The binder lies across one face of a cysteine peptidase family C39 domain-containing protein from Pseudomonas. This face combines a greasy groove, lined by helices and strands, with charged residues around it and a proline-rich loop at one side. The target sequence, which may be a single domain of the protein, and the starting 78-residue minibinder are as follows.

Target: MADLSDGSANTIESGLVCLITLARYHGVAVSAEQLQHDHAAAGDRFSTGPLIRAFQQLGLKAKHRSVDPARLQHMPLPAIAVDTRGDYFIIARVEGEQVLVQDPHSRAPQALTLAELVVRWSRELILVRSDAQLPLGLSRFDSSSA

Starting binder: QKKKSLREEIEEFRFLFFEADFSLKLSKAMKRYRRAKADGGSSSSSIKRAARAVKILIKRFLRFSREFFEFEEKEEKQ

The two are predicted to dock like this:
Amino acid sequence: MADLSDGSANTIESGLVCLITLARYHGVAVSAEQLQHDHAAAGDRFSTGPLIRAFQQLGLKAKHRSVDPARLQHMPLPAIAVDTRGDYFIIARVEGEQVLVQDPHSRAPQALTLAELVVRWSRELILVRSDAQLPLGLSRFDSSSA
Amino acid sequence: QKKKSLREEIEEFRFLFFEADFSLKLSKAMKRYRRAKADGGSSSSSIKRAARAVKILIKRFLRFSREFFEFEEKEEKQ
Repeated sequence: MADLSDGSANTIESGLVCLITLARYHGVAVSAEQLQHDHAAAGDRFSTGPLIRAFQQLGLKAKHRSVDPARLQHMPLPAIAVDTRGDYFIIARVEGEQVLVQDPHSRAPQALTLAELVVRWSRELILVRSDAQLPLGLSRFDSSSA
Repeated sequence: QKKKSLREEIEEFRFLFFEADFSLKLSKAMKRYRRAKADGGSSSSSIKRAARAVKILIKRFLRFSREFFEFEEKEEKQ
């Protein structure tokens, strides 16, 4: 009954959850209300371009890359991954042969093998990092003074 | 620096994700509540439903936050 295929609504929601999670992971204070207001009226999917610009407006560096799954452990994680339907989830860590992922619609992180991951993963990542020029000047930790 | 950090990392990430999801749900619930209250013609049951949604979300967040801080306190004492 409920074959509600409103993928663009899912893409907006999954994109915002991932954006807030990673921004806060990098120590950037964000208002969910403000972000929802700024992006809720888009009507468009929260595609990778707008998502990257949202990180940039928060003072974080973000870029979109196609990734060979064999090199996933060498990527700067956590990162946002794009699934085969265009929705977002987080790849948090590679531990041995397992990849820890967090789906916005799941209650808990899941451990997947790389084979299981590539079934649902588009092999695209949005890489996010805090540069030496943090908006709040966390200079001690990431030492732009080098 | 230790593998104990894997367990702590999982819990920290779980908390961050929960907080992000809660923030968005609260934002939606508060918007609906404000709109229902500001609309002079809105029904009493609509306002009550919106207020209940906000209360439920806040209760869940407080319970989850308490559990997380209790976990964090135990880890520091060990």

On the target, Val17, Ile20, Thr21, Tyr25, Ile90, Ala92 and Leu100 supply much of the nonpolar surface. Glu13, Arg24, Glu33, Arg93 and Glu95 supply charge, and Pro104, Arg107 and Pro109 belong to loops. The binder meets this face mainly with its first helix. All structures and outcomes described here are computed, and no experiment has tested them.

## Mutant 1: glutamine in place of Lys28

Note that glutamine in place of Lys28 is expected to leave the complex with the target essentially unchanged. Lys28 sits on the binder's first helix, where it forms a salt bridge with target Glu13 and rests against target Gln36. Gln28 only grazes Asn10, Ile12 and Gln36 of the target. Glutamine is neutral and cannot replace the salt bridge, yet the model registers no clear cost. The parent sequence keeps Lys28.

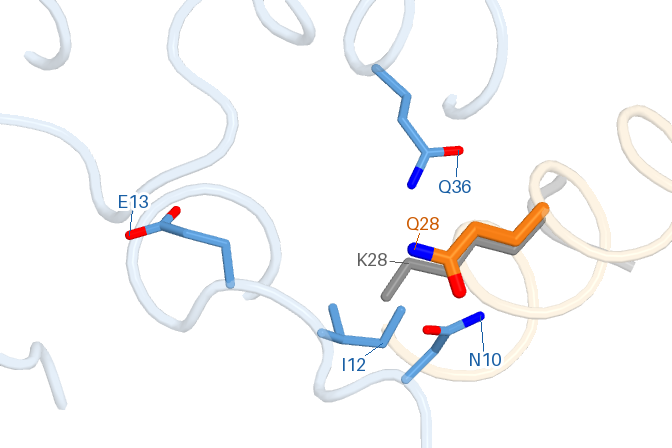
Glutamine in place of Lys28, with the old side chain in gray, the new one in orange and target residues Asn10, Ile12, Glu13 and Gln36 in blue. These views use one predicted model apiece and draw its polar contacts as dashes; the text goes by what most predictions agree on, which may be fewer bonds.

## Mutant 2: arginine in place of Ile10

Arginine in place of Ile10, within the binding region of the binder, is predicted to favor binding to the target. Ile10 lies on the first helix against target Leu100 and Pro109, and Arg10 covers the same two residues. The listed contacts therefore do not explain the gain. One inference is that arginine's long hydrocarbon portion preserves the packing while its charged end adds polarity at the edge of the groove. Arg10 enters the parent sequence.

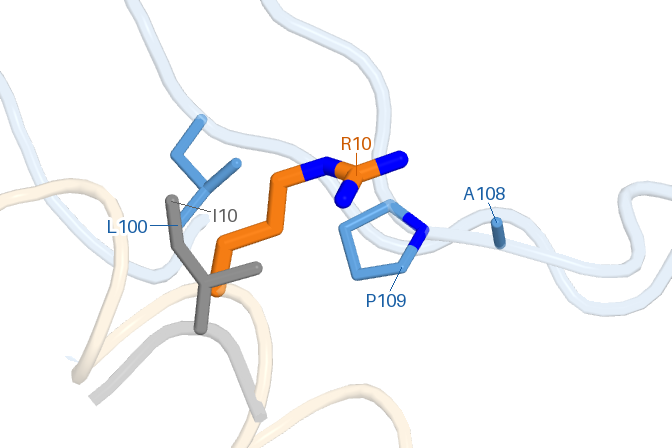
Arginine in place of Ile10, beside target residues Leu100, Ala108 and Pro109.

## Mutant 3: asparagine in place of Phe18

With asparagine in place of Phe18, the binder is a predicted improvement on the parent sequence. Phe18, also on the first helix, has no lasting contact with the target. The side chain of Asn18 hydrogen-bonds to the backbone of target Arg107. Nearby, binder Phe17 gives up its packing on target Thr21 and Ile90, so the change is not purely a gain in contacts. The new polar contact probably outweighs that loss. Asn18 joins Arg10 in the parent sequence.

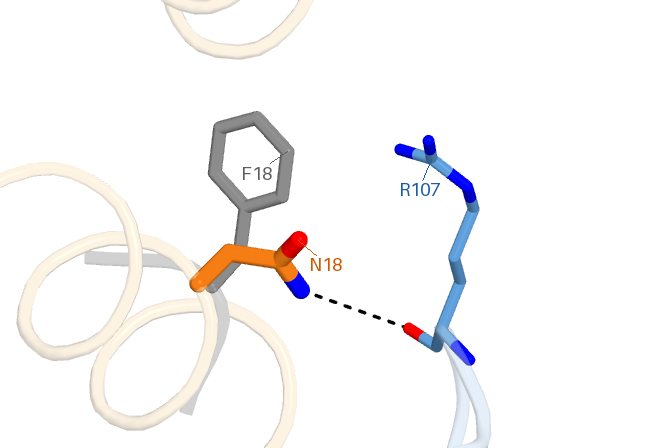
Asparagine in place of Phe18, beside target residue Arg107.

## Mutant 4: proline in place of Glu12, alanine in place of Leu16, arginine in place of Asp21

My reading of the model is that these three mutations together weaken binding severely. In the parent sequence, Glu12 and Leu16 both lie against target Tyr25, while Asp21 makes only slight contact with target Val17. The model finds no reliable placement for the mutant, so its new contacts cannot be read. Proline tends to disrupt a helix, which may contribute, but the three effects cannot be separated. None of the mutations is kept.

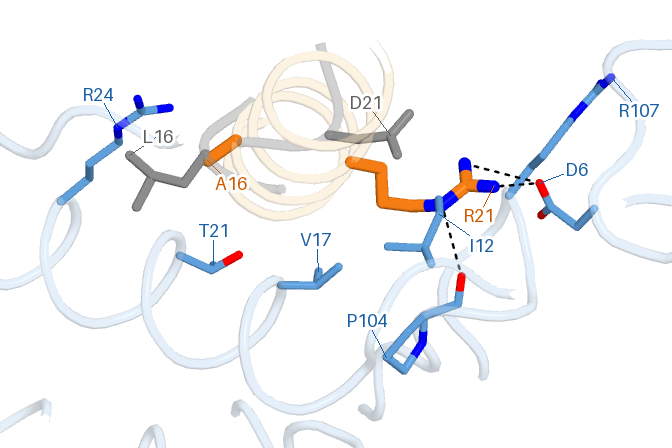
Arginine in place of Asp21 and alanine in place of Leu16, among target residues including Val17, Thr21, Arg24 and Arg107.

## Mutant 5: leucine in place of Phe17, methionine in place of Glu19, asparagine in place of Ser27

The binder bearing these three mutations is predicted to underperform the parent sequence by a wide margin. Phe17 packs against target Val17, Gln102 and Pro104; Glu19 forms a salt bridge with target Arg24; Ser27 touches target Glu33 and hydrogen-bonds to target Gln36. The mutant's pose is too uncertain to show what replaces them. Uncharged methionine cannot maintain the salt bridge, a likely part of the cost, though the trio hides each share. The parent sequence stands.

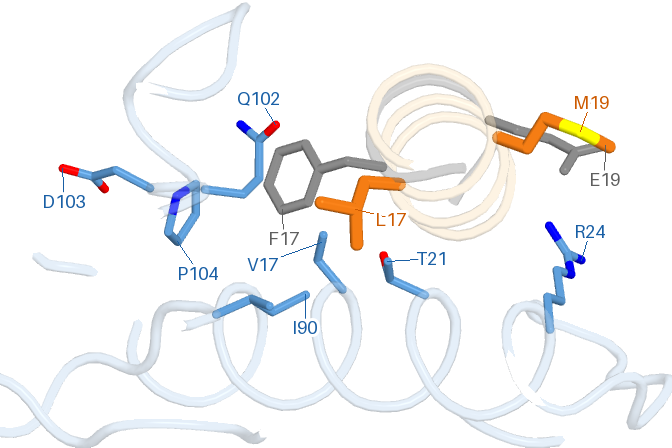
Leucine in place of Phe17 and methionine in place of Glu19, laid onto the parent's pose near target residues Val17, Arg24, Ile90 and Pro104.

## Mutant 6: lysine in place of Leu6, methionine in place of Glu12, tryptophan in place of Phe13

Together, these mutations make predicted binding much weaker. Leu6 packs on target Arg93, Glu95 and Leu100, and Glu12 rests on target Tyr25. Phe13 fills a pocket bounded by target Thr21, Leu22, Tyr25, Pro78, Ile90 and Ala92. No dependable complex emerges for the mutant. Lysine places a charge where leucine offers a nonpolar surface, which may hurt, but this combination cannot assign the blame. All three residues revert to those of the parent.

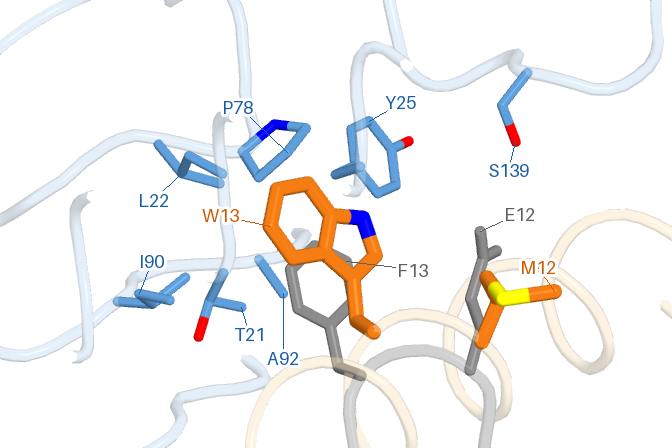
Tryptophan in place of Phe13 and methionine in place of Glu12, laid onto the parent's pose near target residues Tyr25, Pro78, Ile90 and Ala92.

## Mutant 7: methionine in place of Lys4

Methionine in place of Lys4 is expected to weaken the complex with the target. Lys4 belongs to the loop before the first helix, and its backbone hydrogen-bonds to target Arg93. Met4 has no lasting contact. Binder Phe17 regains packing on target Thr21 and Ile90, but this does not compensate in the prediction. The lost hydrogen bond may matter, although it does not come from the side chain that changes. Lys4 remains.

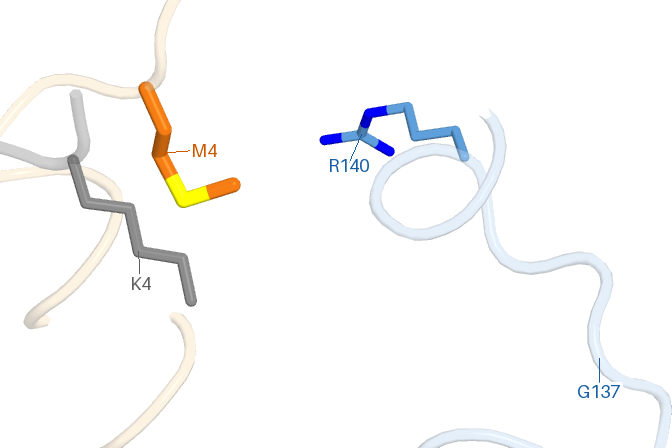
Methionine in place of Lys4, with target residues Gly137 and Arg140 drawn.

## Mutant 8: glutamine in place of Lys28

Glutamine in place of Lys28, now tested alongside Arg10 and Asn18, is predicted to disfavor binding to the target. Lys28 again pairs with target Glu13, and Gln28 again makes only passing contact with target Asn10, Ile12 and Gln36. Loss of the opposite-charge pair is a reasonable explanation, but the same exchange costs nothing clear in the starting binder. Its effect therefore appears to depend on the surrounding sequence. The parent sequence retains Lys28.

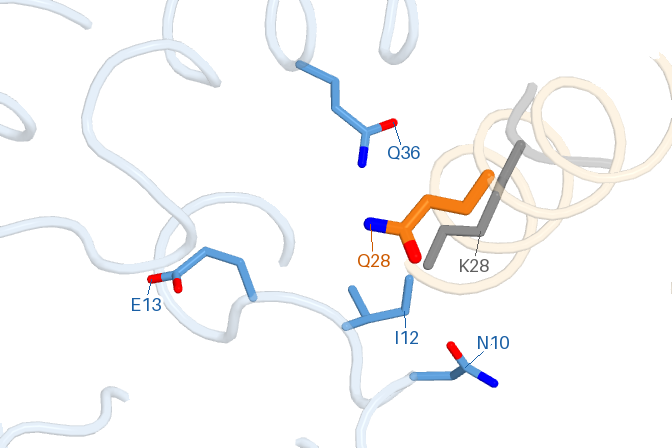
Glutamine in place of Lys28 in the later parent sequence, beside target residues Asn10, Ile12, Glu13 and Gln36.

## Mutant 9: leucine in place of Arg10

Against the target, the binder with leucine in place of Arg10 is a predicted regression from the parent sequence. Leu10 still packs on target Leu100 and Pro109. Elsewhere, the Lys4 backbone loses its hydrogen bond to target Arg93, and Asn18 loses its bond to the backbone of target Arg107, while Phe17 gains packing on target Thr21 and Ile90. As with isoleucine, a purely nonpolar side chain ranks below arginine, which suggests that the charged end is useful here. Arg10 stays.

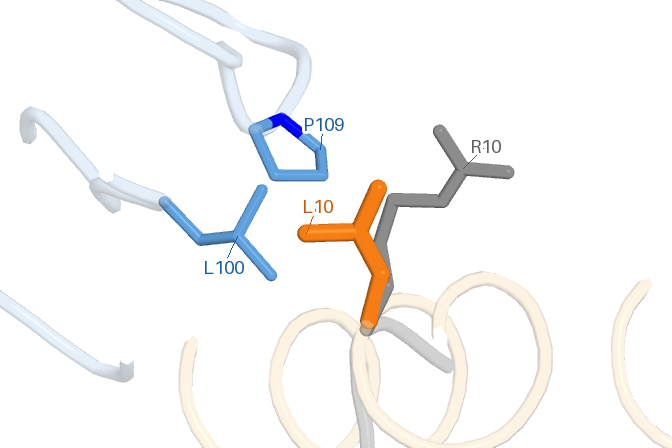
Leucine in place of Arg10, beside target residues Leu100 and Pro109.

## Mutant 10: leucine in place of Ala20

My inference from the model is that leucine in place of Ala20 weakens binding greatly. Ala20 faces target Ile20 from the first helix. With leucine, the predicted arrangement is no longer trustworthy. Leucine is nonpolar like alanine but considerably larger, so crowding is a plausible cause. The mutation is set aside.

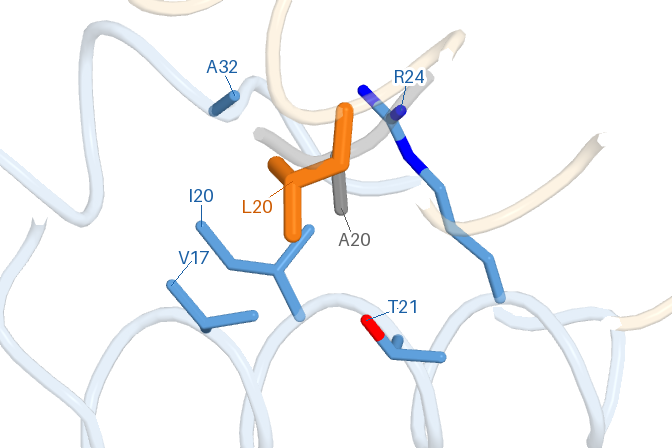
Leucine in place of Ala20, among target residues Val17, Ile20, Thr21, Arg24 and Ala32.

## Mutant 11: serine in place of Leu6

The binder bearing serine in place of Leu6 is predicted to fall far below the parent sequence. Leu6 lies near the start of the first helix, against target Arg93, Glu95 and Leu100. Serine leaves the model without a firm binding pose. It is smaller and more polar than leucine, so the likely loss is nonpolar coverage. Unlike the earlier triple mutant, this one isolates position 6. Leu6 is retained.

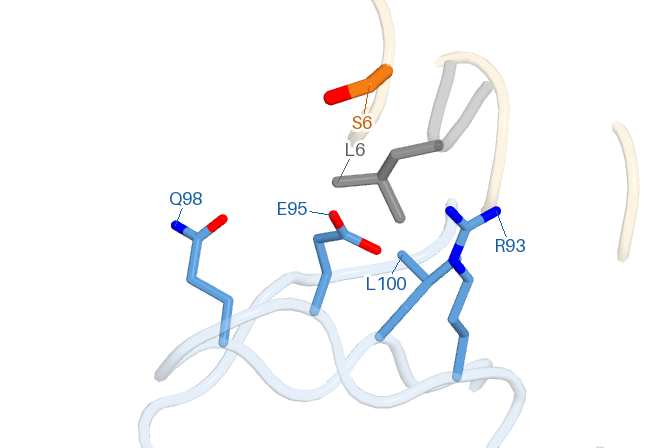
Serine in place of Leu6, laid onto the parent's pose near target residues Arg93, Glu95, Gln98 and Leu100.

## Mutant 12: glycine in place of Ala20

Glycine in place of Ala20 makes predicted binding far weaker. The parent residue again packs on target Ile20, and again the mutant yields no dependable pose. Glycine removes alanine's small side chain, whereas leucine enlarges it; the model penalizes both. The inference is that this position tolerates little change in size. Ala20 remains in the parent sequence.

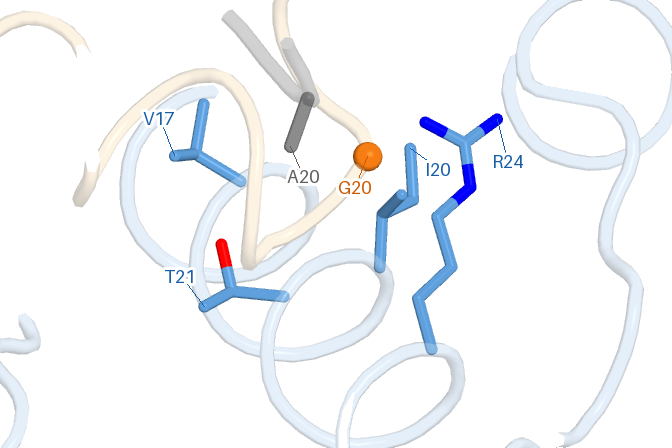
Glycine in place of Ala20, laid onto the parent's pose near target residues Val17, Ile20, Thr21 and Arg24.

## Mutant 13: phenylalanine in place of Glu9, isoleucine in place of Phe13, tyrosine in place of Phe17

Note that these three mutations together are expected to strengthen the complex with the target. Glu9 gives up a salt bridge with target Arg93, but Phe9 packs on target Tyr25, Ala92, Arg93 and Leu100. Ile13 exchanges the broad contacts of Phe13 for target Tyr25 and Pro109. Tyr17 keeps target Val17, Gln102 and Pro104 and adds Ile90 and Asp103. The Arg10 side chain also gains a hydrogen bond to the backbone of target Pro109, and Ala20 now reaches target Val17. Redistributed nonpolar contact may explain the gain, but no single mutation can claim it. All three enter the parent sequence.

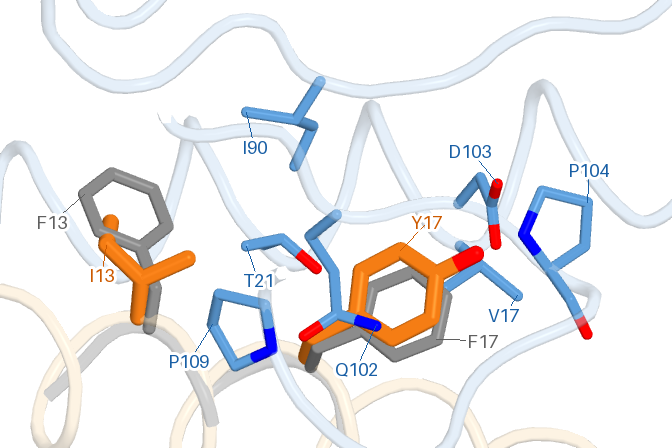
Tyrosine in place of Phe17 and isoleucine in place of Phe13, near target residues Val17, Ile90, Gln102, Asp103, Pro104 and Pro109.

## Mutant 14: methionine in place of Lys4

Methionine in place of Lys4, in the revised parent sequence, is predicted to disfavor binding to the target strongly. Here Lys4 has only marginal contact with target Arg93, and Met4 has no stable partner. The whole pose shifts, but the local contacts do not explain so large a loss. Lys4 is kept.

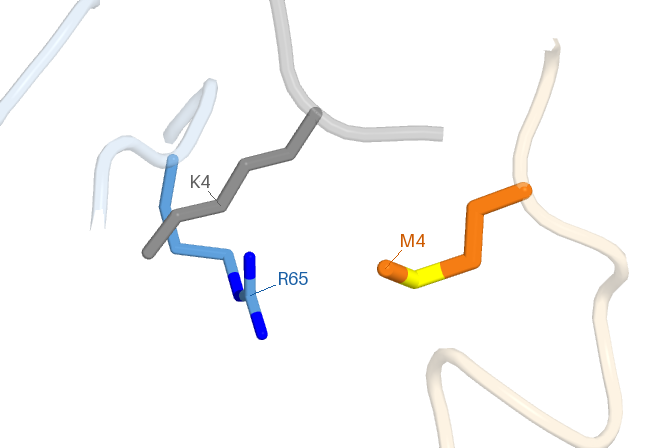
Methionine in place of Lys4, with the parent binder laid onto the new pose and target residue Arg65 drawn.

## Mutant 15: lysine in place of Leu6

Against the target, the binder with lysine in place of Leu6 is a large predicted regression from the parent sequence. Leu6 now packs on target Glu95 alone. Lysine carries the charge opposite to Glu95, yet the model finds no convincing pose. As with serine, the probable problem is the loss of a nonpolar side chain. Leu6 stays.

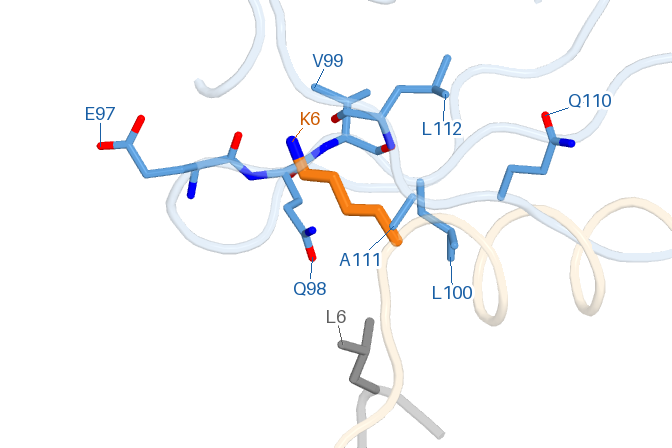
Lysine in place of Leu6, laid onto the parent's pose near target residues Glu97, Val99, Leu100 and Leu112.

## Mutant 16: glutamic acid in place of Ser23

My reading is that glutamic acid in place of Ser23 leaves predicted binding about the same. Ser23 hydrogen-bonds to target Arg24; Glu23 forms a salt bridge with it and packs on target Ala32. Binder Leu16 also gains contact with Arg24. In return, Ile13 leaves target Pro109, Arg34 loses its salt bridge with target Glu33, and binder Arg60 comes near the like charge of target Arg107. These losses may offset the local gain. Ser23 remains.

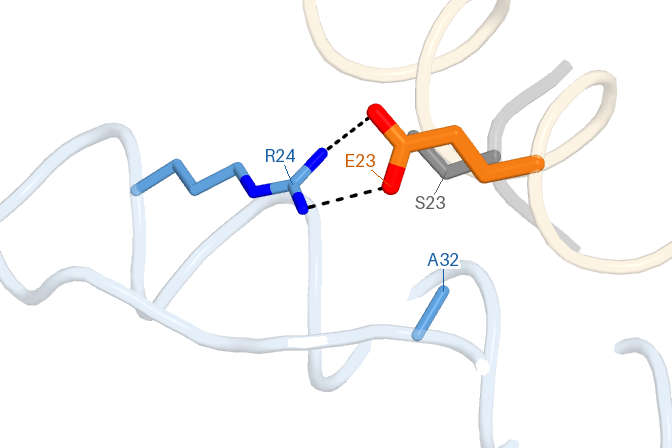
Glutamic acid in place of Ser23, beside target residues Arg24 and Ala32.

## Mutant 17: tyrosine in place of Ala20, tyrosine in place of Leu24, threonine in place of Lys28

The binder bearing these three mutations is predicted to underperform the parent sequence greatly. Ala20 packs on target Val17 and Ile20. Leu24 reaches target Leu16, Val17, Ile20, Ala32 and Gln36, and its backbone hydrogen-bonds to Gln36. Lys28 pairs with target Glu13 and touches Gln36. The mutant has no reliable pose. Tyrosine's bulk at position 20 is a likely burden, given the leucine result, but the shares of the other two remain unknown. The parent sequence is unchanged.

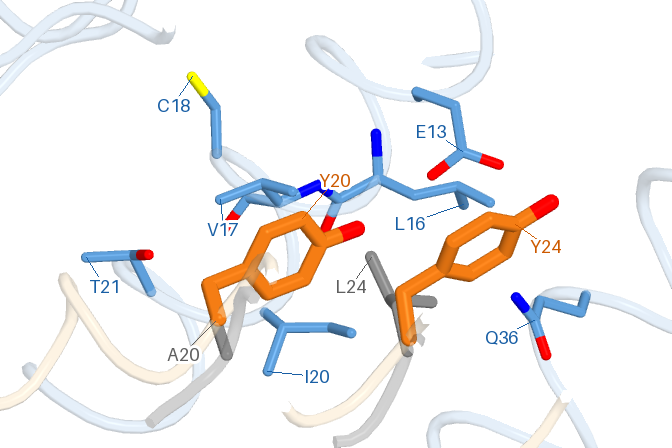
Tyrosine in place of Leu24 and of Ala20, laid onto the parent's pose near target residues Glu13, Val17, Ile20 and Gln36.

## The final binder and what the target wants

The best predicted binder is mutant 13, which carries Phe9, Arg10, Ile13, Tyr17 and Asn18. It ranks far above the starting binder in the predictions.

Final binder: QKKKSLREFREEIRFLYNEADFSLKLSKAMKRYRRAKADGGSSSSSIKRAARAVKILIKRFLRFSREFFEFEEKEEKQ

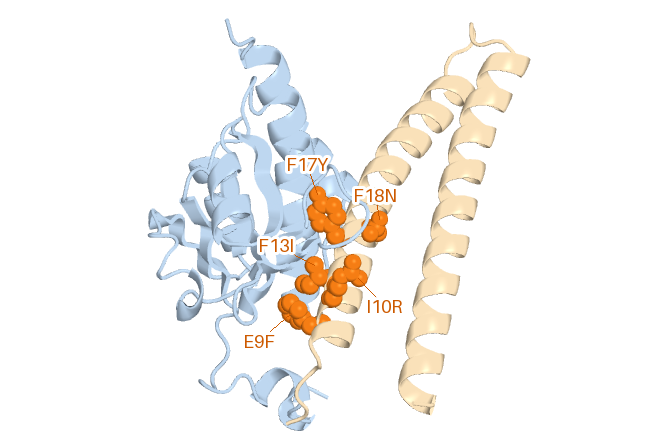
The whole final complex, with the target in pale blue, the binder in pale orange and the side chains that differ from the start as orange spheres.

The predictions favor a binder whose first helix presents a nonpolar face to the groove and polar or charged groups around it. Position 6 needs a nonpolar side chain: leucine is preferred to serine and lysine. Position 20 needs alanine, since glycine and leucine each fail badly on their own.

Position 10 favors arginine over isoleucine and leucine beside target Leu100 and Pro109. Position 18 favors asparagine, which can reach the backbone of target Arg107, over phenylalanine. Phenylalanine at 9, isoleucine at 13 and tyrosine at 17 work as a set, but their separate merits are unresolved.

At the charged edge, lysine at 28 suits target Glu13, although its value varies with the surrounding sequence. Position 23 accepts serine or glutamic acid opposite target Arg24. Lysine at 4 is best left alone, even though its contacts do not fully explain why. Changes at 12, 16, 19, 24 and 27 appear only in failed combinations, so they call for caution rather than firm rules. Above all, the predictions advise against polar replacements at position 6 and any change of size at position 20.